# A minibinder for a Bacteroidales plasmid recombination protein

This site on a plasmid recombination protein from Bacteroidales poses a mixed chemical problem. Its strands offer backbone hydrogen bonds, while its side chains combine nonpolar surfaces with charged groups that are costly to bury without a partner. The 65-residue starting binder meets it with paired strands, a long first helix and a short second helix.

Target sequence: MGATSIHVQAVKPGSEIHNFREKELDYVRPELSHLNESWVGDSISHRLESAKQRYLDTVGQKMQAKAAPIREGVIVIKQETTMQELQQFATVCKERFGIEAFQIHIHKDEGYMNAKQSSGHLTFMPM

Starting binder: NKFSMIFEDPFEYEDDKKQMKKIMKNFEKLAKEYGEFLGAEEDEDDDGNPTFDMKMKFDFKDFAQ

Modelled complex:
Amino acid sequence: MGATSIHVQAVKPGSEIHNFREKELDYVRPELSHLNESWVGDSISHRLESAKQRYLDTVGQKMQAKAAPIREGVIVIKQETTMQELQQFATVCKERFGIEAFQIHIHKDEGYMNAKQSSGHLTFMPM
Amino acid sequence: NKFSMIFEDPFEYEDDKKQMKKIMKNFEKLAKEYGEFLGAEEDEDDDGNPTFDMKMKFDFKDFAQ
């Protein structure tokens, strides 16, 4: 039990997440990548096209090019946190604020347990 | 360890900053209900799109079952 954090940003064409990747390069361990887990209910491209079409159908105008209907939240978790727990969290988010998660990716090749114990501003969170 | 959640906003379109602030306030409410809200910071990515960071105390076991 301790502090955790979330960083939320728009998903971009090309899947670019500069701030997280650049600040966490020292902690990527390729030998642990087989421990990563993914749940994919839909693709980003399909969901984005569906959102654009739904907006056109309901509003009668094309969604603005600068709009960001698809977003990503990156959240620090403990090693023992499970996909089931995260899927339930996403369900609560949908029930409470109407956002609909359609992919969840657990990264176990980026984290580093001792940093959470330090509790300083030197955690593995993006600035 | 980290997880990444890819999600769609409600279909209601607004200005991007307004949408992000709405999401941020909703996460703040969730943190206060299930744990403790510790603070949030709004920022921008390299392209000028809004982002936020939020710190909270939270236990994902509270959502299992």

All structures and outcomes here come from computer prediction, and none has been checked by experiment. Each step makes substitutions in the binder and is compared with the best design so far.

## The third strand and first helix

Step 1, p.Asp53Thr/p.Lys57Tyr, leaves the ranking about level. Both positions lie in the binder's third strand. Threonine preserves aspartate's hydrogen bond to target His7, although with less packing, so that bond apparently needs no negative charge. Tyrosine adds target Met1 to the Gly2 and Ala3 contacts made by lysine. The starting design stays in place.

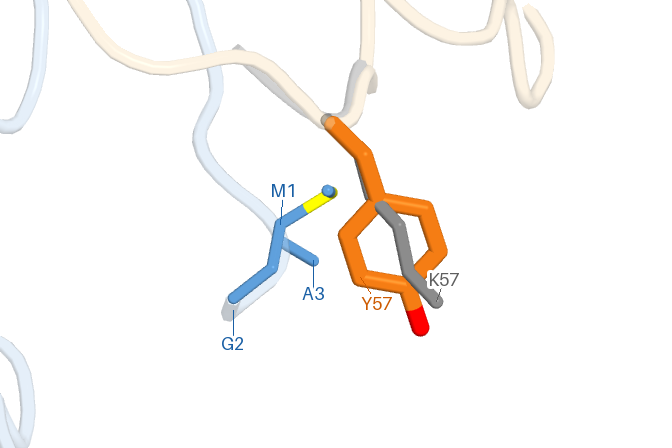
The p.Lys57Tyr substitution beside target Met1, Gly2 and Ala3, with the old side chain gray, the new one orange and target residues blue. Throughout, dashed lines are the polar contacts of just the one model drawn; the text counts only contacts that most of the models share.

With p.Glu33Pro/p.Asp47Glu, step 2 gives a poorer predicted binder. Proline removes the first helix's salt bridge to target Arg96 and may distort the helix. In a binder loop, Glu47 keeps aspartate's charge but loses its packing and salt bridge with target Lys12, perhaps because the longer side chain is misplaced. Either change could be responsible, and neither is kept.

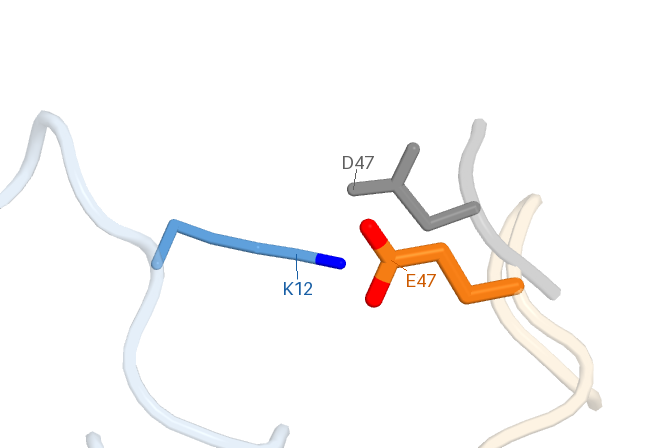
The p.Asp47Glu substitution and target Lys12.

In step 3, p.Glu33Leu is predicted to be tolerated, without a gain that would carry it forward. Leucine rests against target Arg96 in place of the salt bridge. That charge pair therefore seems dispensable, which points to proline's backbone effect or the Asp47 replacement as the trouble in step 2.

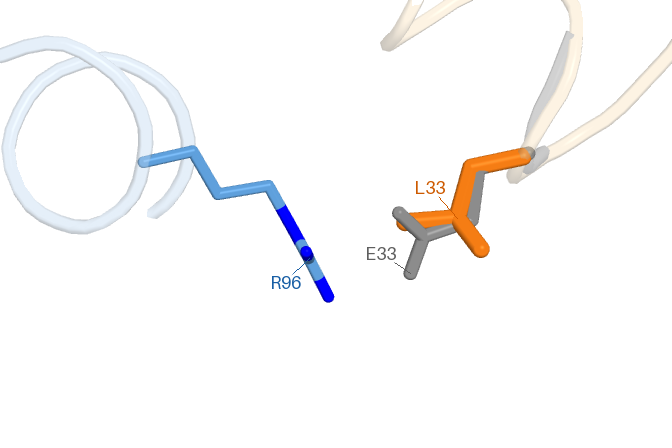
The p.Glu33Leu substitution and target Arg96.

Step 4 introduces p.Met20Pro, and the design is less likely to bind, by the model. From the first helix, methionine contacts target Val8, Gln9 and Arg71, whereas proline only grazes Arg71. Binder Asp9 and Asp16 also lose their salt bridges to that arginine, and binder Ile23 loses its contact with it. Proline, which cannot donate a helical hydrogen bond, probably disturbs the whole segment. Met20 stays.

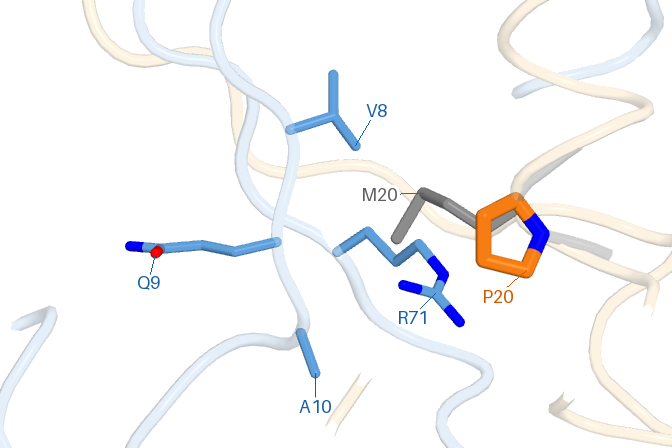
The p.Met20Pro substitution near target Val8, Gln9, Ala10 and Arg71.

## The first strand, its following loop and the second helix

The p.Tyr13Arg substitution of step 5 makes little difference to the ranking. In the loop after the binder's first strand, tyrosine lies against target Tyr55, while arginine merely brushes target Ala67. The aromatic contact seems to contribute little in this design, and arginine is not adopted.

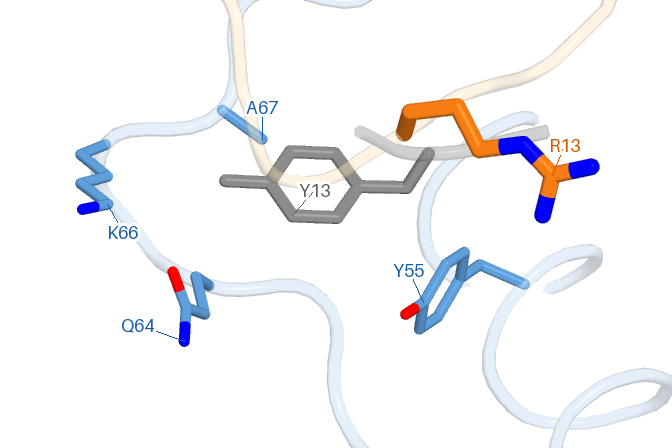
The p.Tyr13Arg substitution with target Tyr55, Gln64, Lys66 and Ala67.

Step 6, p.Phe3Gln/p.Asp53Trp, ranks about the same and is set aside. In the first strand, Gln3 retains phenylalanine's backbone bond to target Ile75 and its packing with Ile75, Ile77 and Leu86, exchanging Phe89 and Ile106 for Ile104. Trp53 still touches and hydrogen-bonds to target His7. An aromatic ring appears unnecessary at position 3, and position 53 accepts very different sizes.

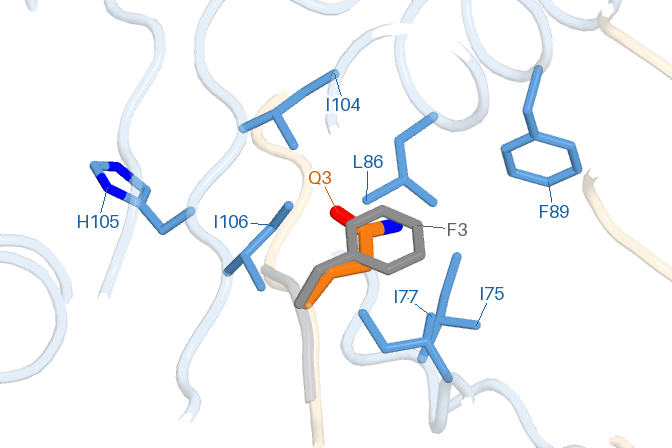
The p.Phe3Gln substitution among target Ile75, Ile77, Leu86, Phe89, Ile104 and Ile106.

For p.Gln19Asn/p.Phe63Ile in step 7, the calculation shows no clear preference. Either amide at position 19, in the first helix, only skims target Arg71. In the second helix, Ile63 gives up phenylalanine's packing and backbone hydrogen bond with target Gln88 but still covers Phe89 and Val92. A smaller hydrophobic group seems sufficient there, and the starting design remains the reference.

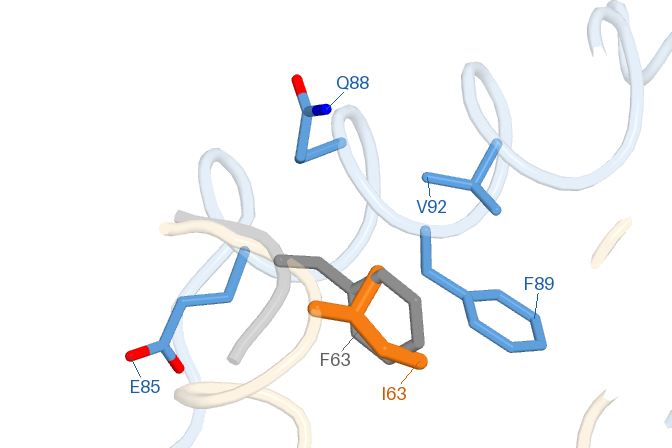
The p.Phe63Ile substitution beside target Glu85, Gln88, Phe89 and Val92.

Step 8 combines p.Glu8Trp/p.Phe58Met/p.Ala64Leu and is favored by the calculation. At the end of the first strand, Glu8 forms salt bridges with target Arg47 and Arg54 but sits close to the like charge of target Glu100. Tryptophan gives up those bridges and spreads across target Arg47, Ser50, Ala51, Ile70, Glu100 and Phe102, keeping the backbone bond to Glu100 and adding another hydrogen bond to it. Broader burial and relief of repulsion may outweigh the lost charge pairs.

Meanwhile, loop residue Met58 trades phenylalanine's contact with target Phe89 for a backbone bond to target Gly2. In the second helix, Leu64 settles against target Gln84 and Glu85, where alanine made little contact. The separate contributions are unknown, and all three substitutions enter the best design so far.

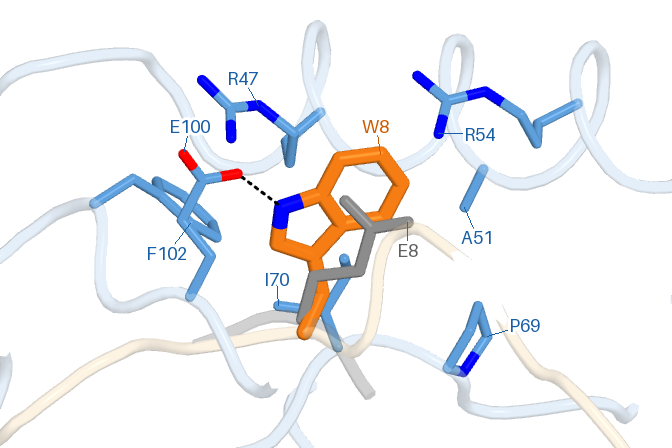
The p.Glu8Trp substitution with target Arg47, Ala51, Arg54, Ile70, Glu100 and Phe102.

Step 9 makes p.Tyr13Phe and yields a better predicted binder. In the current design, tyrosine contacts target Tyr55, Met63, Ala67 and Pro69. Phenylalanine instead lies along the target helix at Arg54, Tyr55, Thr58 and Val59, and binder Pro10 gains packing with Arg54. Removing the hydroxyl plausibly lets the ring occupy a less polar position, one that neither tyrosine nor the earlier arginine exploits. Phe13 is carried forward.

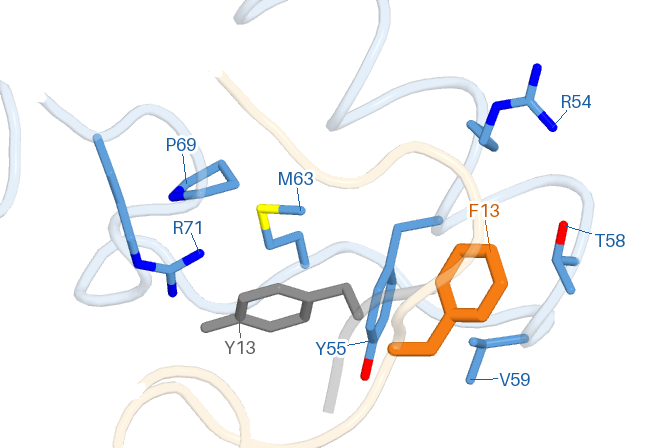
The p.Tyr13Phe substitution with target Arg54, Tyr55, Thr58, Val59, Met63 and Pro69.

## The first helix and neighboring positions

After p.Phe27Met/p.Phe52Tyr in step 10, the design ranks lower. Phe27 projects from the first helix into a hydrophobic patch of target Ile6, Phe89, Cys93, Phe97 and Ile99, of which methionine only grazes Ile6 and Cys93. In the third strand, Tyr52 keeps its pairing and packing with target Val8 but loses a backbone hydrogen bond to His7. Poorer filling of the patch is a plausible cause, though not an isolated one. The pair is dropped.

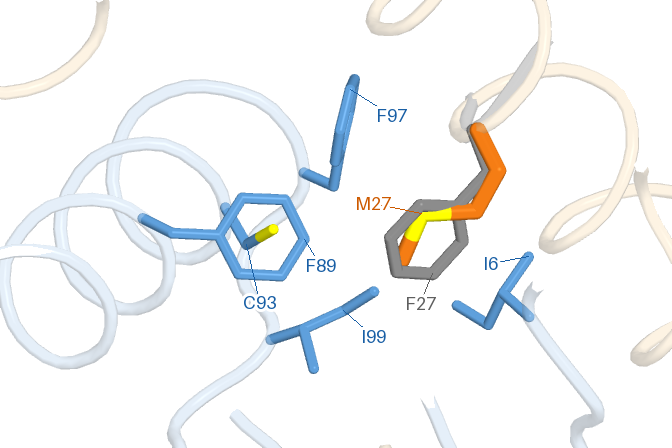
The p.Phe27Met substitution among target Ile6, Phe89, Cys93, Phe97 and Ile99.

Step 11, p.Asp16Leu, is predicted to be damaging. Aspartate in the first helix forms a salt bridge with target Arg71 and a hydrogen bond to the backbone of target Ala68. Leucine touches Ala67 and Ala68 but can make neither polar interaction, and binder Trp8 loses contact with target Arg47, Ala51 and Ile70. Asp16 is retained, and may help hold this part of the binder in position.

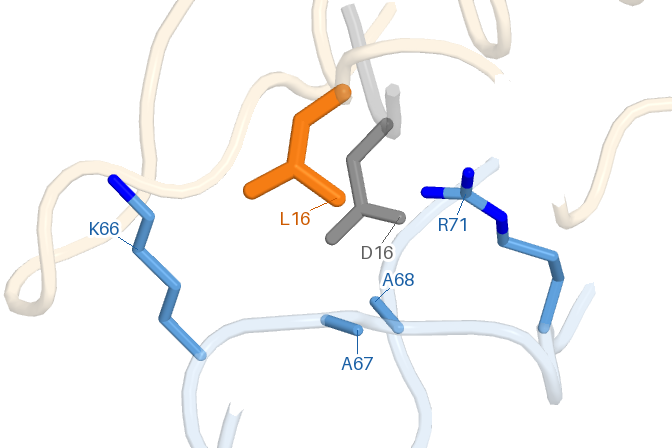
The p.Asp16Leu substitution near target Lys66, Ala67, Ala68 and Arg71.

The calculation disfavors p.Phe27His/p.Phe52Leu/p.Lys57Glu in step 12, and the set is discarded. Histidine, smaller and more polar than phenylalanine, makes only faint contact with the hydrophobic patch. Leu52 keeps target Val8 but loses the backbone bond to His7, while Glu57 sits more closely against target Gly2 and Ala3 than lysine does. Since positions 27 and 52 again change together, their effects remain entangled.

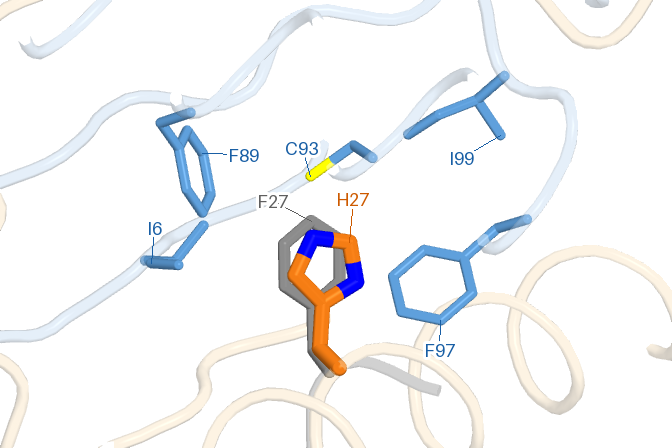
The p.Phe27His substitution among target Ile6, Phe89, Cys93, Phe97 and Ile99.

Step 13, p.Phe13Glu/p.Glu33Gly/p.Met58Tyr, ranks far lower and is not kept. Glu13 loses the ring's hold on the target helix, although binder Glu12 and Glu14 make new contacts there. Gly33 loses the salt bridge to target Arg96 and may loosen the first helix. Tyr58 meets target Thr4 and Phe89 more fully than methionine does. Given steps 3 and 9, losing Phe13 is a likelier cause than losing the salt bridge, but the substitutions may compound one another.

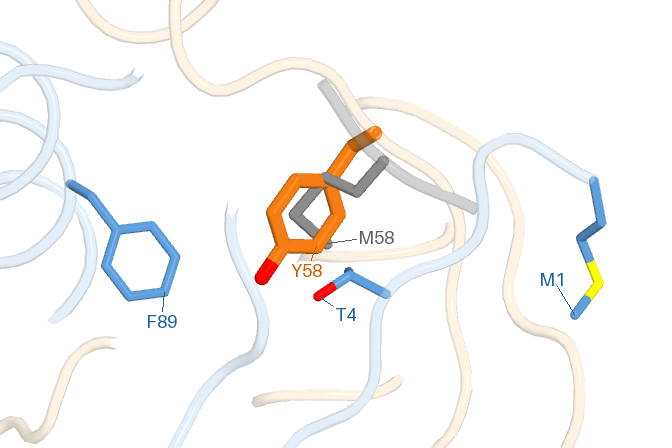
The p.Met58Tyr substitution beside target Met1, Thr4 and Phe89.

## The first strand and the interface margins

With p.Ser4Leu/p.Gln19Trp/p.Tyr34Trp, step 14 is less likely to bind, by the model. First-strand Leu4 keeps its backbone bond to target His105 and contacts Val74, His105 and His107, but lacks serine's hydrogen bond to target Glu72. Trp19 lies against target Pro69 and Arg71 without the hydrogen bond that glutamine now makes to Arg71. At position 34 in the first helix, both rings make only marginal contact. Added bulk may compensate poorly for the lost polar bonds, and the set is dropped.

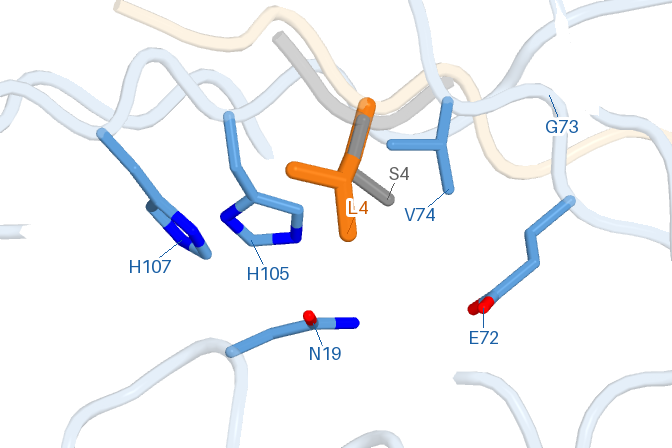
The p.Ser4Leu substitution with target Glu72, Val74, His105 and His107.

Step 15, p.Tyr34Phe/p.Asp59Pro, produces a poorer predicted binder and is also dropped. Phe34 makes firmer contact with target Arg96 than tyrosine does, and loop residue Pro59 does likewise with target Met1 compared with aspartate. These contacts do not explain the decline.

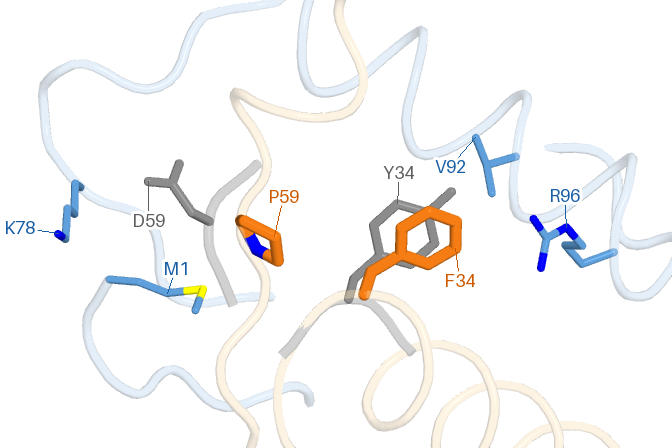
The p.Tyr34Phe and p.Asp59Pro substitutions with target Met1, Lys78, Val92 and Arg96.

In step 16, p.Phe3Met/p.Glu12Ala is predicted to be advantageous. Met3 keeps the backbone bond to target Ile75 and the packing with Ile75, Ile77 and Leu86, while releasing Phe89 and Ile106. Neither glutamate nor alanine at loop position 12 holds a lasting target contact. A flexible side chain may fit position 3 more easily, or removing a charge may help the loop, but the contacts offer no clear explanation. Both substitutions join the best design so far.

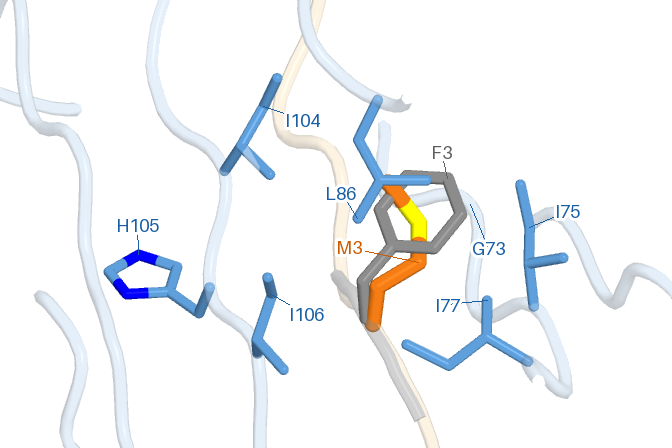
The p.Phe3Met substitution among target Ile75, Ile77, Leu86 and Ile106.

Step 17, p.Asn1Tyr/p.Lys2Phe/p.Asp59Val, is strongly disfavored by the calculation and goes no further. At the start of the first strand, the backbone bonds to target Ile77 and His107 persist. Tyr1 adds target Gln79 but loses asparagine's hydrogen bond to the backbone of target Asp109. Phe2 adds target Val76 and Glu110, and Val59 rests against target Met1. Hydrophobic groups may suit these polar margins poorly, although the contacts alone hardly account for so large a drop.

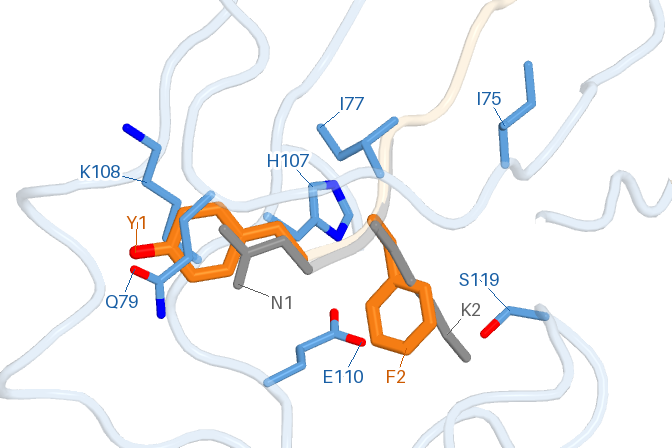
The p.Asn1Tyr and p.Lys2Phe substitutions near target Ile77, Gln79, His107, Lys108 and Glu110.

The p.Phe7Ile substitution in step 18 lowers the ranking. Phenylalanine in the first strand contacts target Val8, Arg71, Glu72, Ile99 and Ala101, whereas isoleucine retains only Ile99 and the backbone bond to Arg71. Adjacent binder Trp8 also loses packing and a hydrogen bond with target Glu100. The smaller, branched side chain probably underfills the space, so Phe7 stays.

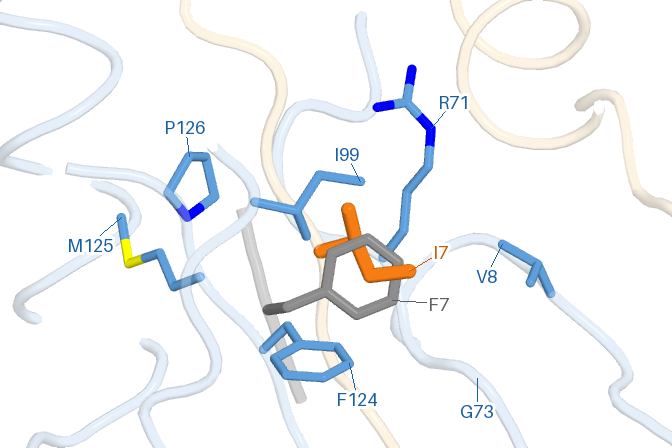
The p.Phe7Ile substitution near target Val8, Arg71, Gly73 and Ile99.

In step 19, p.Asn1Glu is predicted to be tolerated but brings no clear benefit. Glutamate keeps the backbone bond to target Ile77, gains contact with Gln79 and exchanges the hydrogen bond to Asp109 for a salt bridge with Lys108. The Asp109 bond thus appears replaceable, and its loss alone is unlikely to explain step 17. Asn1 remains.

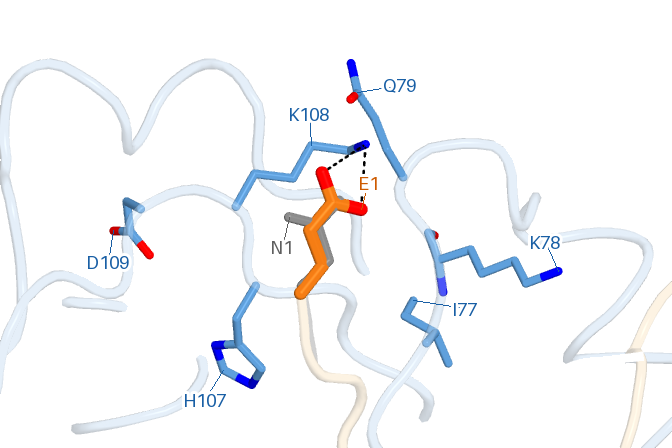
The p.Asn1Glu substitution with target Ile77, Gln79, Lys108 and Asp109.

## The interface as a whole

The best design overall comes from step 16 and carries p.Phe3Met/p.Glu8Trp/p.Glu12Ala/p.Tyr13Phe/p.Phe58Met/p.Ala64Leu. It ranks far higher than the starting binder, and its interface is predicted with confidence.

Final binder: NKMSMIFWDPFAFEDDKKQMKKIMKNFEKLAKEYGEFLGAEEDEDDDGNPTFDMKMKMDFKDFLQ

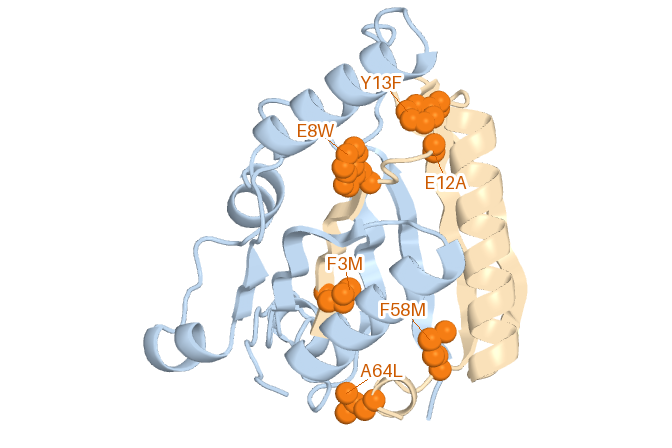
The whole final complex, with the target pale blue, the binder pale orange and side chains that differ from the start as orange spheres.

The predictions favor a binder whose first strand pairs with target strands on both sides and whose third strand pairs with the target's N-terminal segment. On that framework, they favor an aromatic ring at binder position 7, Phe13 against the target helix, and Asp16 and Met20 beside target Arg71. Support from combined substitutions extends to Trp8 near target Glu100 and Phe102, Phe27 in the patch around target Phe97, Phe52 beside target Val8, and Met3, Ala12, Met58 and Leu64. Binder positions 1, 33, 53, 57 and 63 accept some variation.

The calculations argue against proline in the first helix, smaller side chains in the aromatic sites, and trading the polar bonds of Asp16, and possibly Ser4 and Gln19, for hydrophobic bulk. Extra nonpolar contact at the binder's N-terminus or position 59 appears only in lower-ranking designs. The modelled target is best served by close hydrophobic fit in its recesses, with polar partners kept around Arg71.